The target was a CoA pyrophosphatase from Pseudomonadota. Its binding site combined strands rich in aromatic side chains with neighbouring loops, and the starting design was a helical minibinder of 70 residues.

Target sequence: MTRSVLHDPEHSHPTPGPLTPAAVLVPIIPRGEGASVLLTRRPDTMPHHAGQIAFPGGKIESGDAGPVAAALRETEEETGLSPEFAEILGCLPVHDTATGFSIVPVVARVLPGYSLSPCAVEVAEMFEAPLDFLMDAANYSVHTARWRGKLRRYHAVSYGDYFIWGATAAVLVNLRKQVYG

Starting binder sequence: GEREALATAMAVYDRLGPEAWKDMARLYRRLLRDRGSLDPEIFAEHLAKEGFDLTKEEVDAVFYKFIEDQ

Folding the sequences together gives this model.
């Protein structure tokens, strides 16, 4: 059984359809004998996604060569992480959100020598969570929200005071599945 | 329906401003985390305790917006 995240990187153009194409970077930073994942928190004062924990990323634009390029571009804009310090390991399966997005999660190993400079307009906070913690299924729970008979279920994990949920938690669950099968 | 709810939620944002919106979003996340499940009636009760003066329709719309943001 392989423990690698992905065997073959996939680089493709977004598929046209009713969903908005997006890409995120899953930045894995080696830290001594372990690793961490770099995450952001969105500003609380904007009307959309207020205060949500997210991977760096965004919509795939017409000028992007594909989802990897979009993820790297958005990550540099949001975090200051230069693409030269992001070694692409591969992609996770596309994650379609109930909110109309089709997200390509691009997994990268962060190389030594990088620096970070958060864009205050787009990112209220950057933090690292231990990869081992995020890959431990015992740390996850299922949460629900009900609206006019519509039930939404989603995974969540709390790391200290950070509540990681929604699409971000779903991508982490899929990363775990790729690592352990 | 859903489009009207989103429009109502944005009108709430415009009326109350970003600081009130921040407080409502934080409350939503806290309640969802602490309870495992949440609906507009529970959200309305806690908003009222925090001093928010929203109609039932406004709470329902804001709740939907926060669901959609995930």
């Amino acid at each position: 059984m392989t423990r690698s995240v992905l065997h073959d990187p996939e680089h493709s153009h977004p598929t046209p359809g009713p969903l908005t194409p997006a890409a995120v970077l899953v930045p894995i930073i080696p830290r001594g004998e372990g690793a961490s994942v770099l995450l952001t928190r969105r500003p609380d004062t904007m009307p959309h996604h207020a205060g949500q924990i997210a991977f760096p990323g965004g919509k795939i634009e017409s000028g992007d060569a594909g989802p990897v390029a979009a993820a790297l571009r958005e990550t540099e804009e949001e975090t200051g992480l230069s693409p030269e310090f992001a070694e692409i390991l591969g992609c996770l399966p596309v994650h379609d959100t109930a909110t109309g997005f089709s997200i390509v999660p691009v997994v990268a190993r962060v190389l030594p020598g990088y620096s970070l400079s958060p864009c205050a307009v787009e990112v209220a906070e950057m933090f690292e969570a231990p990869l081992d913690f995020l890959m431990d299924a015992a740390n996850y729970s299922v949460h629900t929200a009900r609206w006019r008979g519509k039930l939404r279920r989603y995974h969540a994990v709390s790391y200290g005071d950070y509540f990681i949920w929604g699409a971000t938690a779903a991508v982490l669950v899929n990363l775990r599945k790729q690592v352990y099968g | 329906g859903e489009r009207e709810a989103l429009a109502t939620a944005m009108a709430v944002y415009d009326r109350l401003g970003p600081e009130a919106w921040k407080d409502m979003a934080r409350l939503y996340r806290r309640l969802l985390r602490d309870r495992g499940s949440l609906d507009p009636e529970i959200f309305a009760e806690h908003l009222a305790k925090e001093g928010f003066d929203l109609t039932k329709e406004e709470v329902d719309a804001v709740f939907y917006k926060f669901i959609e943001d995930q």

However plausible they seem, all structures and binding effects described here were computed rather than measured.

The first mutant carried Arg33→Tyr in the binder's second helix, where the arginine lay against target Phe163. It ranked worse than the starting design, which remained the current lead. Tyrosine kept that contact and added target Ser158, so the contacts alone did not explain the decline.

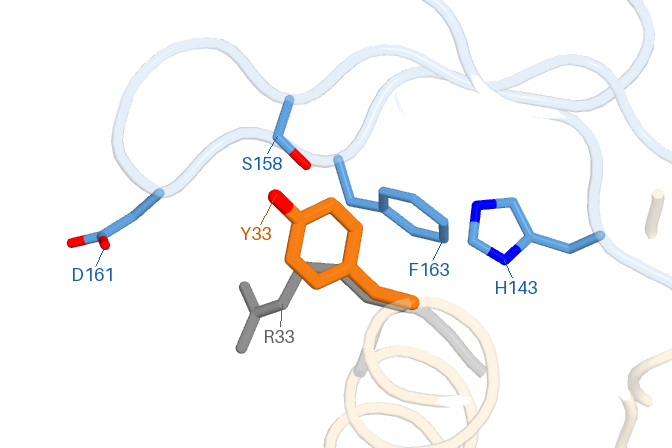
Arg33→Tyr is shown with the old side chain in gray, the new one in orange, and target His143, Ser158, Asp161 and Phe163 in blue. Throughout, dashed lines are the polar contacts of just the one model drawn; a bond that most other predictions lack is treated as absent in the text.

Tyr64→Phe removed the hydroxyl from a fourth-helix ring that rested on target Trp147. Predicted binding was essentially unchanged, and the edit was not kept. Phenylalanine still met Trp147, suggesting that the hydroxyl added little. Elsewhere, binder Ser37 lost its contact with target Thr144.

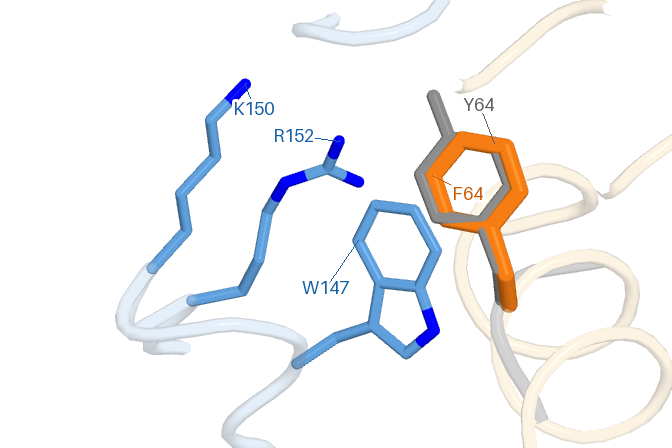
Tyr64→Phe is shown beside target Trp147, Lys150 and Arg152.

Ala25→Gln lengthened a second-helix side chain that only grazed target Ala50. Computed binding went down sharply, and alanine stayed. The mutant could not be placed reliably on the target. One possible reason was that the helix ran too close to the target here to accommodate a longer, polar group.

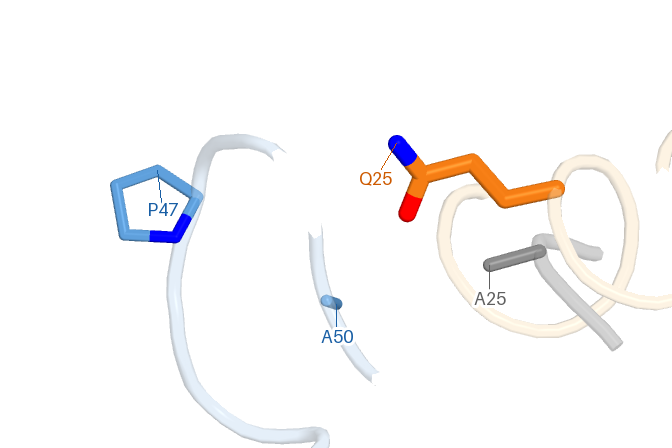
Ala25→Gln appears with target Pro47 and Ala50.

Asp60→Pro altered the fourth helix. The aspartate lay against target Trp147, hydrogen-bonded to it through both backbone and side chain, and formed a salt bridge with target Arg148. The mutant ranked far worse and was dropped. No dependable bound structure emerged, but proline lacks both a charge and a backbone amide hydrogen, so it probably sacrificed polar contacts and may have distorted the helix.

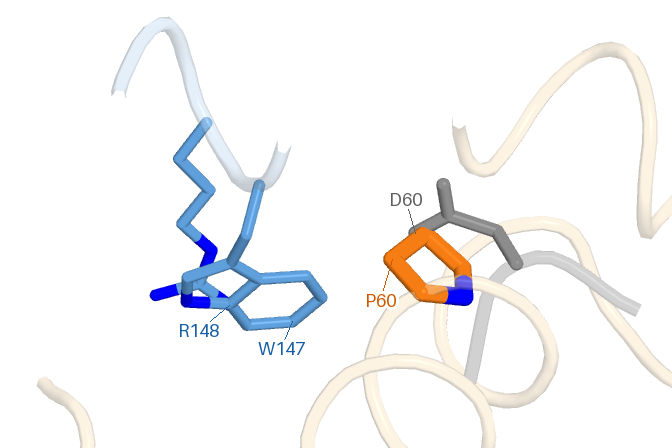
Target Trp147 and Arg148 are drawn beside Asp60→Pro.

In a binder loop, Ser37→Gln replaced a small residue in contact with target Thr144. The predicted effect was neutral, leaving the current lead in place. Glutamine hardly reached Thr144. The loop likely depended more on neighbouring binder Gly36 and Leu38, whose backbones hydrogen-bonded to the target strand.

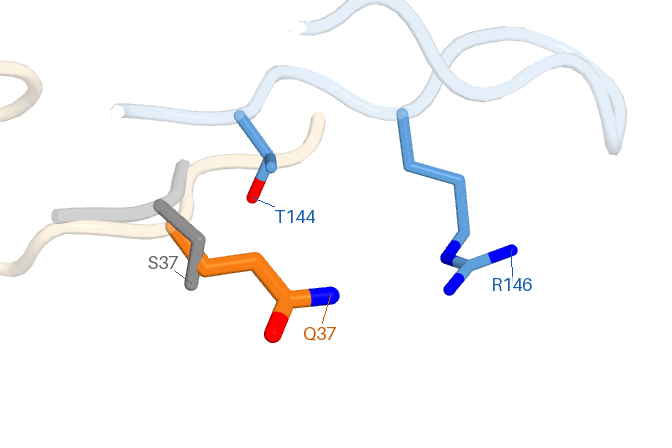
Ser37→Gln is shown near target Thr144 and Arg146.

Phe63→Trp enlarged a fourth-helix ring that sat against target Ala145 and Trp147. The edit was predicted to weaken binding and was discarded. The mutant's placement was uncertain, so its contacts could not be read, though the larger indole may have been too bulky for the space.

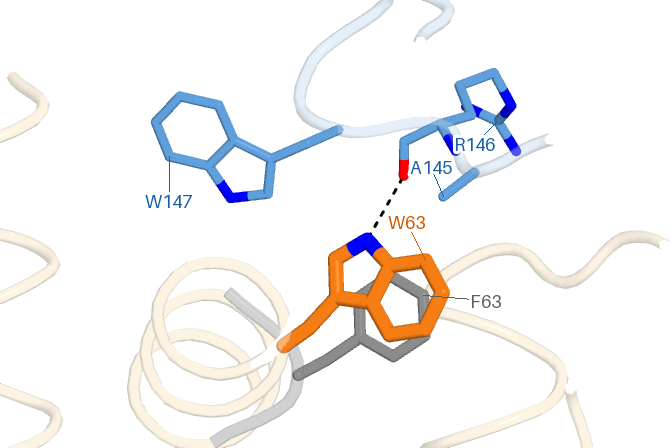
Phe63→Trp appears alongside target Ala145, Arg146 and Trp147.

Arg29→Thr shortened a second-helix residue that formed a salt bridge with target Asp44, hydrogen-bonded to the backbone of target Ala50, and touched target Gly51 and Trp165. Computed binding held roughly steady, and arginine was retained. Threonine exchanged all those interactions for contact with target Phe163, while binder Ser37 slipped off target Thr144. The arginine's polar bonds may have barely repaid the cost of stripping water from it and fixing its flexible chain.

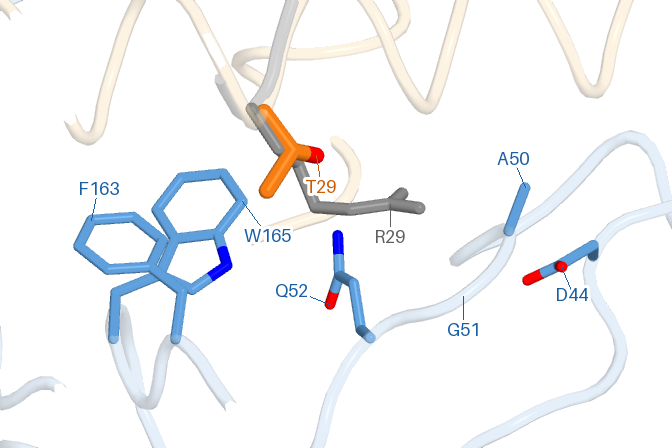
Arg29→Thr is shown among target Asp44, Ala50, Gly51, Phe163 and Trp165.

Tyr28→Phe took the hydroxyl off a second-helix ring that leaned on target Trp165. Predicted binding was much stronger, and this mutant became the current lead. The ring still met Trp165, while binder Gln70 gained contact with target Gly166 and binder Ile67 lost contact with target Ala145. These small shifts did not readily explain so large a gain. A plausible reason was that the hydroxyl had been partly buried without a hydrogen-bond partner, a penalty that phenylalanine would avoid.

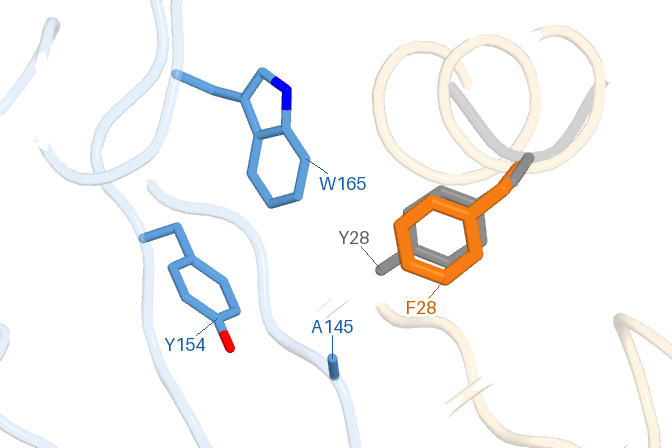
Target Ala145, Tyr154 and Trp165 are drawn around Tyr28→Phe.

With Phe28 carried forward, Phe63→Tyr added a hydroxyl to the ring that now touched target Ala145, Arg146 and Trp147. The predicted effect was negative, so Phe63 stayed. Tyrosine hydrogen-bonded to the backbone of Arg146 and remained against Arg146 and Trp147, but left Ala145. Binder Asp39 gained a salt bridge with target Arg146, and binder Ile67 regained target Ala145. Together with the tryptophan result, this suggested a space best fitted by an unadorned phenyl ring, with new polar bonds unable to make up for a poorer fit.

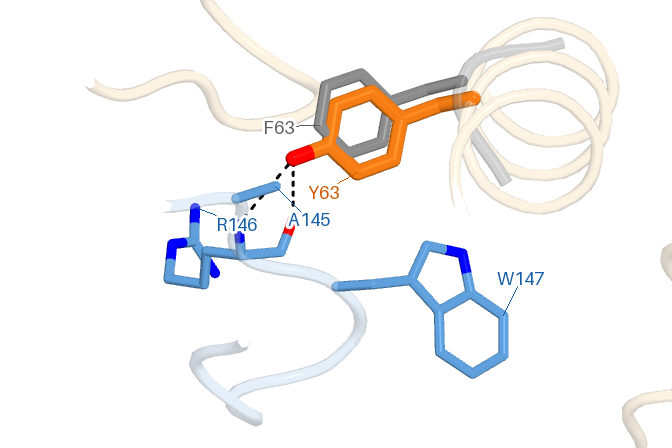
Phe63→Tyr is shown with target Ala145, Arg146 and Trp147.

Tyr64→Leu exchanged the ring resting on target Trp147 for a branched aliphatic chain. The mutant ranked level with the current lead and was set aside. Leucine maintained the contact, as phenylalanine had, implying that this position needed hydrophobic surface at most, with no requirement for a ring.

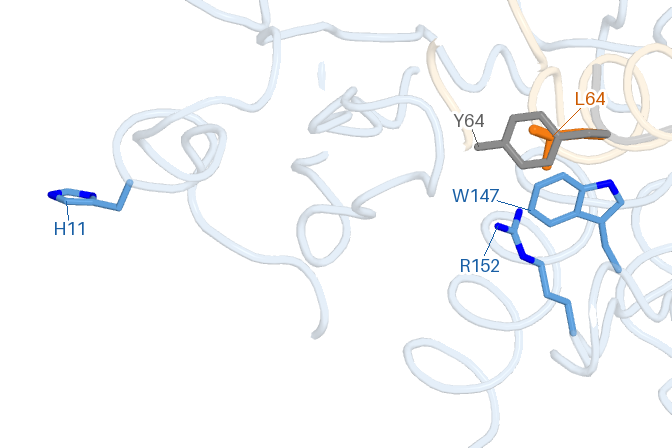
Tyr64→Leu appears with target His11, Trp147 and Arg152.

Arg3→Glu reversed a charge in the first helix, at a position with no persistent target contact. Computed binding scarcely moved, and the edit was not adopted. Glutamate also stayed clear of the target, probably too far away for its charge to matter.

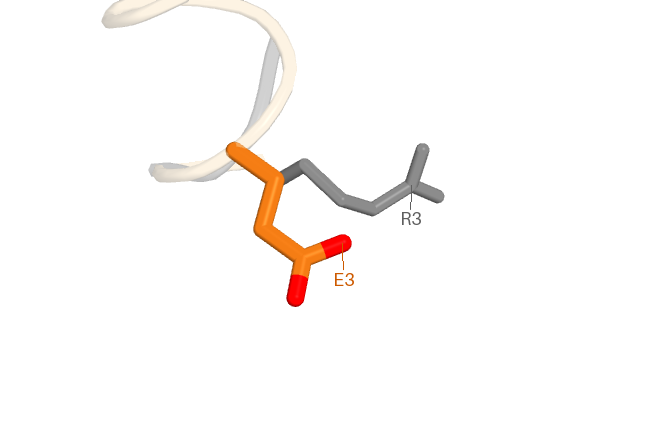
Arg3→Glu is shown alone, with no target residue near enough to draw.

Arg26→Lys changed the positive group of a second-helix residue that formed a salt bridge with target Asp44. Predicted binding stayed about the same, as did the current lead. Lysine only brushed Asp44. The bridge thus appeared dispensable, perhaps because binder Arg29 paired with the same aspartate.

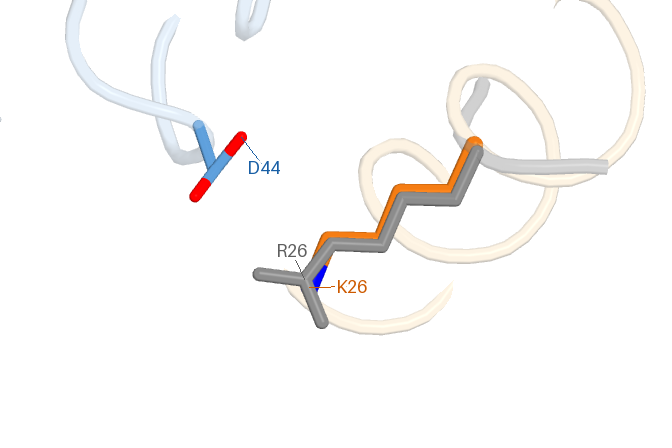
Target Asp44 is drawn next to Arg26→Lys.

Glu68→Met removed a charge from the fourth helix, where glutamate touched target Thr99 in the current lead. The predicted effect was negligible, and glutamate was kept. Methionine reached target Ala98 as well as Thr99, while binder Ser37 lost target Thr144. The added nonpolar contact may have been too shallow to count.

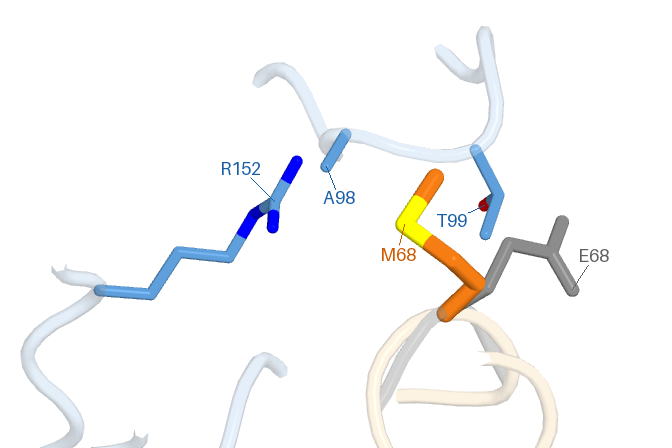
Glu68→Met is shown near target Ala98, Thr99 and Arg152.

Lys65→Ser trimmed a fourth-helix side chain that lay along target His48 and hydrogen-bonded to it. The mutant ranked about the same and was not carried forward. Serine made no lasting target contact, but the backbone of binder Ile67 gained a hydrogen bond to target Tyr154. Either that bond compensated, or the lysine had contributed little.

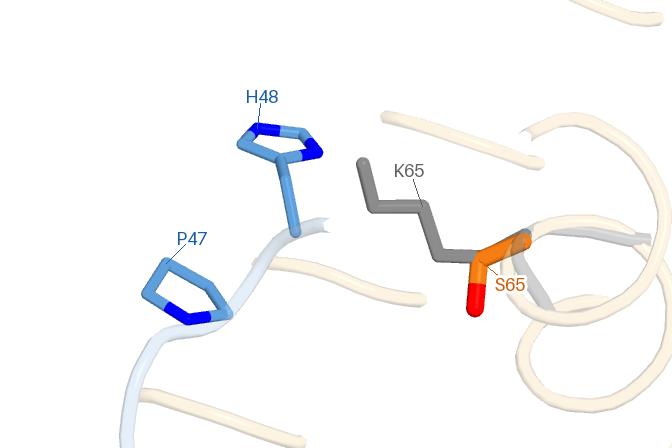
Lys65→Ser appears beside target Pro47 and His48.

Leu32→Phe placed a ring in the second helix, where leucine touched target His143, Phe163 and Trp165 and hydrogen-bonded to His143 through its own backbone. Computed binding went up, making this mutant the current lead. Phenylalanine preserved those interactions and extended to target Thr144, Ala145 and Tyr154. Binder Arg26 also settled against target Asp44, and binder Ile67 against target Ala145. The larger ring likely filled an aromatic-lined hollow that leucine had only partly occupied.

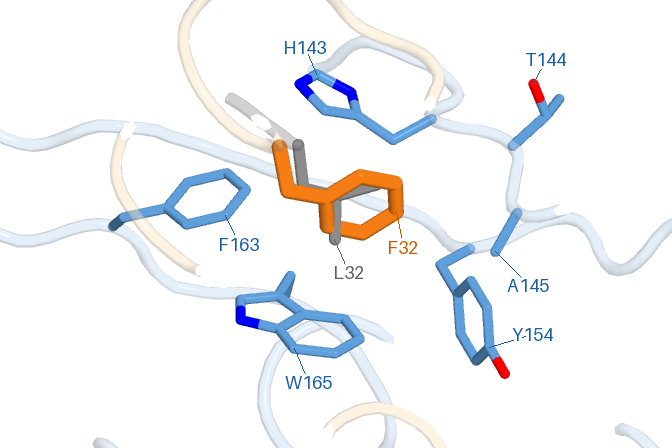
Leu32→Phe is shown among target His143, Thr144, Ala145, Tyr154, Phe163 and Trp165.

Ile67→Lys introduced a charge in the fourth helix, where isoleucine rested on target Ala145. The edit was predicted to weaken binding greatly and was rejected. No trustworthy bound arrangement was found. Lysine may have forced a charge into a largely nonpolar patch, close to the like charge of target Arg152.

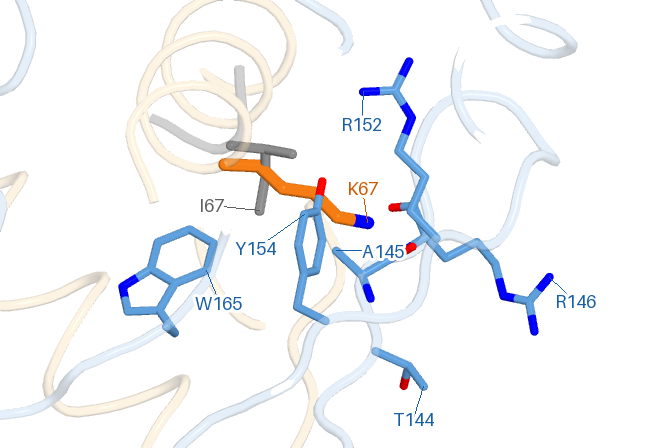
Ile67→Lys is laid onto the earlier design's pose, with target Ala145, Arg152, Tyr154 and Trp165 among the residues drawn.

The best design overall was Tyr28→Phe/Leu32→Phe, which ranked far better than the starting design and had a confidently predicted interface.

Final binder sequence: GEREALATAMAVYDRLGPEAWKDMARLFRRLFRDRGSLDPEIFAEHLAKEGFDLTKEEVDAVFYKFIEDQ

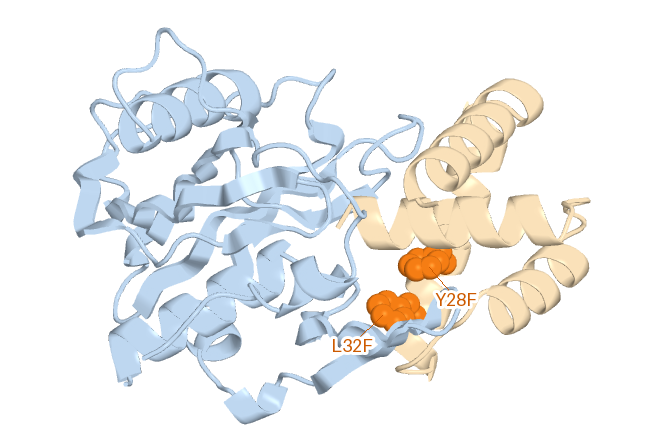
The final complex is shown with the target in pale blue, the binder in pale orange, and the side chains changed by Tyr28→Phe/Leu32→Phe as orange spheres.

For this target, the predictions favored well-fitted nonpolar side chains against the strands. That meant phenylalanine at binder position 28 against target Trp165, at position 32 among target His143, Tyr154, Phe163 and Trp165, and at position 63 against target Ala145 and Trp147. They also favored keeping the binder's small Ala25, hydrophobic Ile67, and Asp60 with its polar links to target Trp147 and Arg148. Hydrogen bonds from binder Tyr13, Trp21, Gly36, Leu38, Asp69 and Gln70 also supported the modelled interface, though no edit tested them.

Binder positions 3, 26, 29, 37, 64, 65 and 68 tolerated the replacements tried, even where a salt bridge or hydrogen bond disappeared. The changes to avoid, according to the predictions, were a long polar chain at 25, tyrosine at 33, proline at 60, a larger or hydroxylated ring at 63, and a positive charge at 67.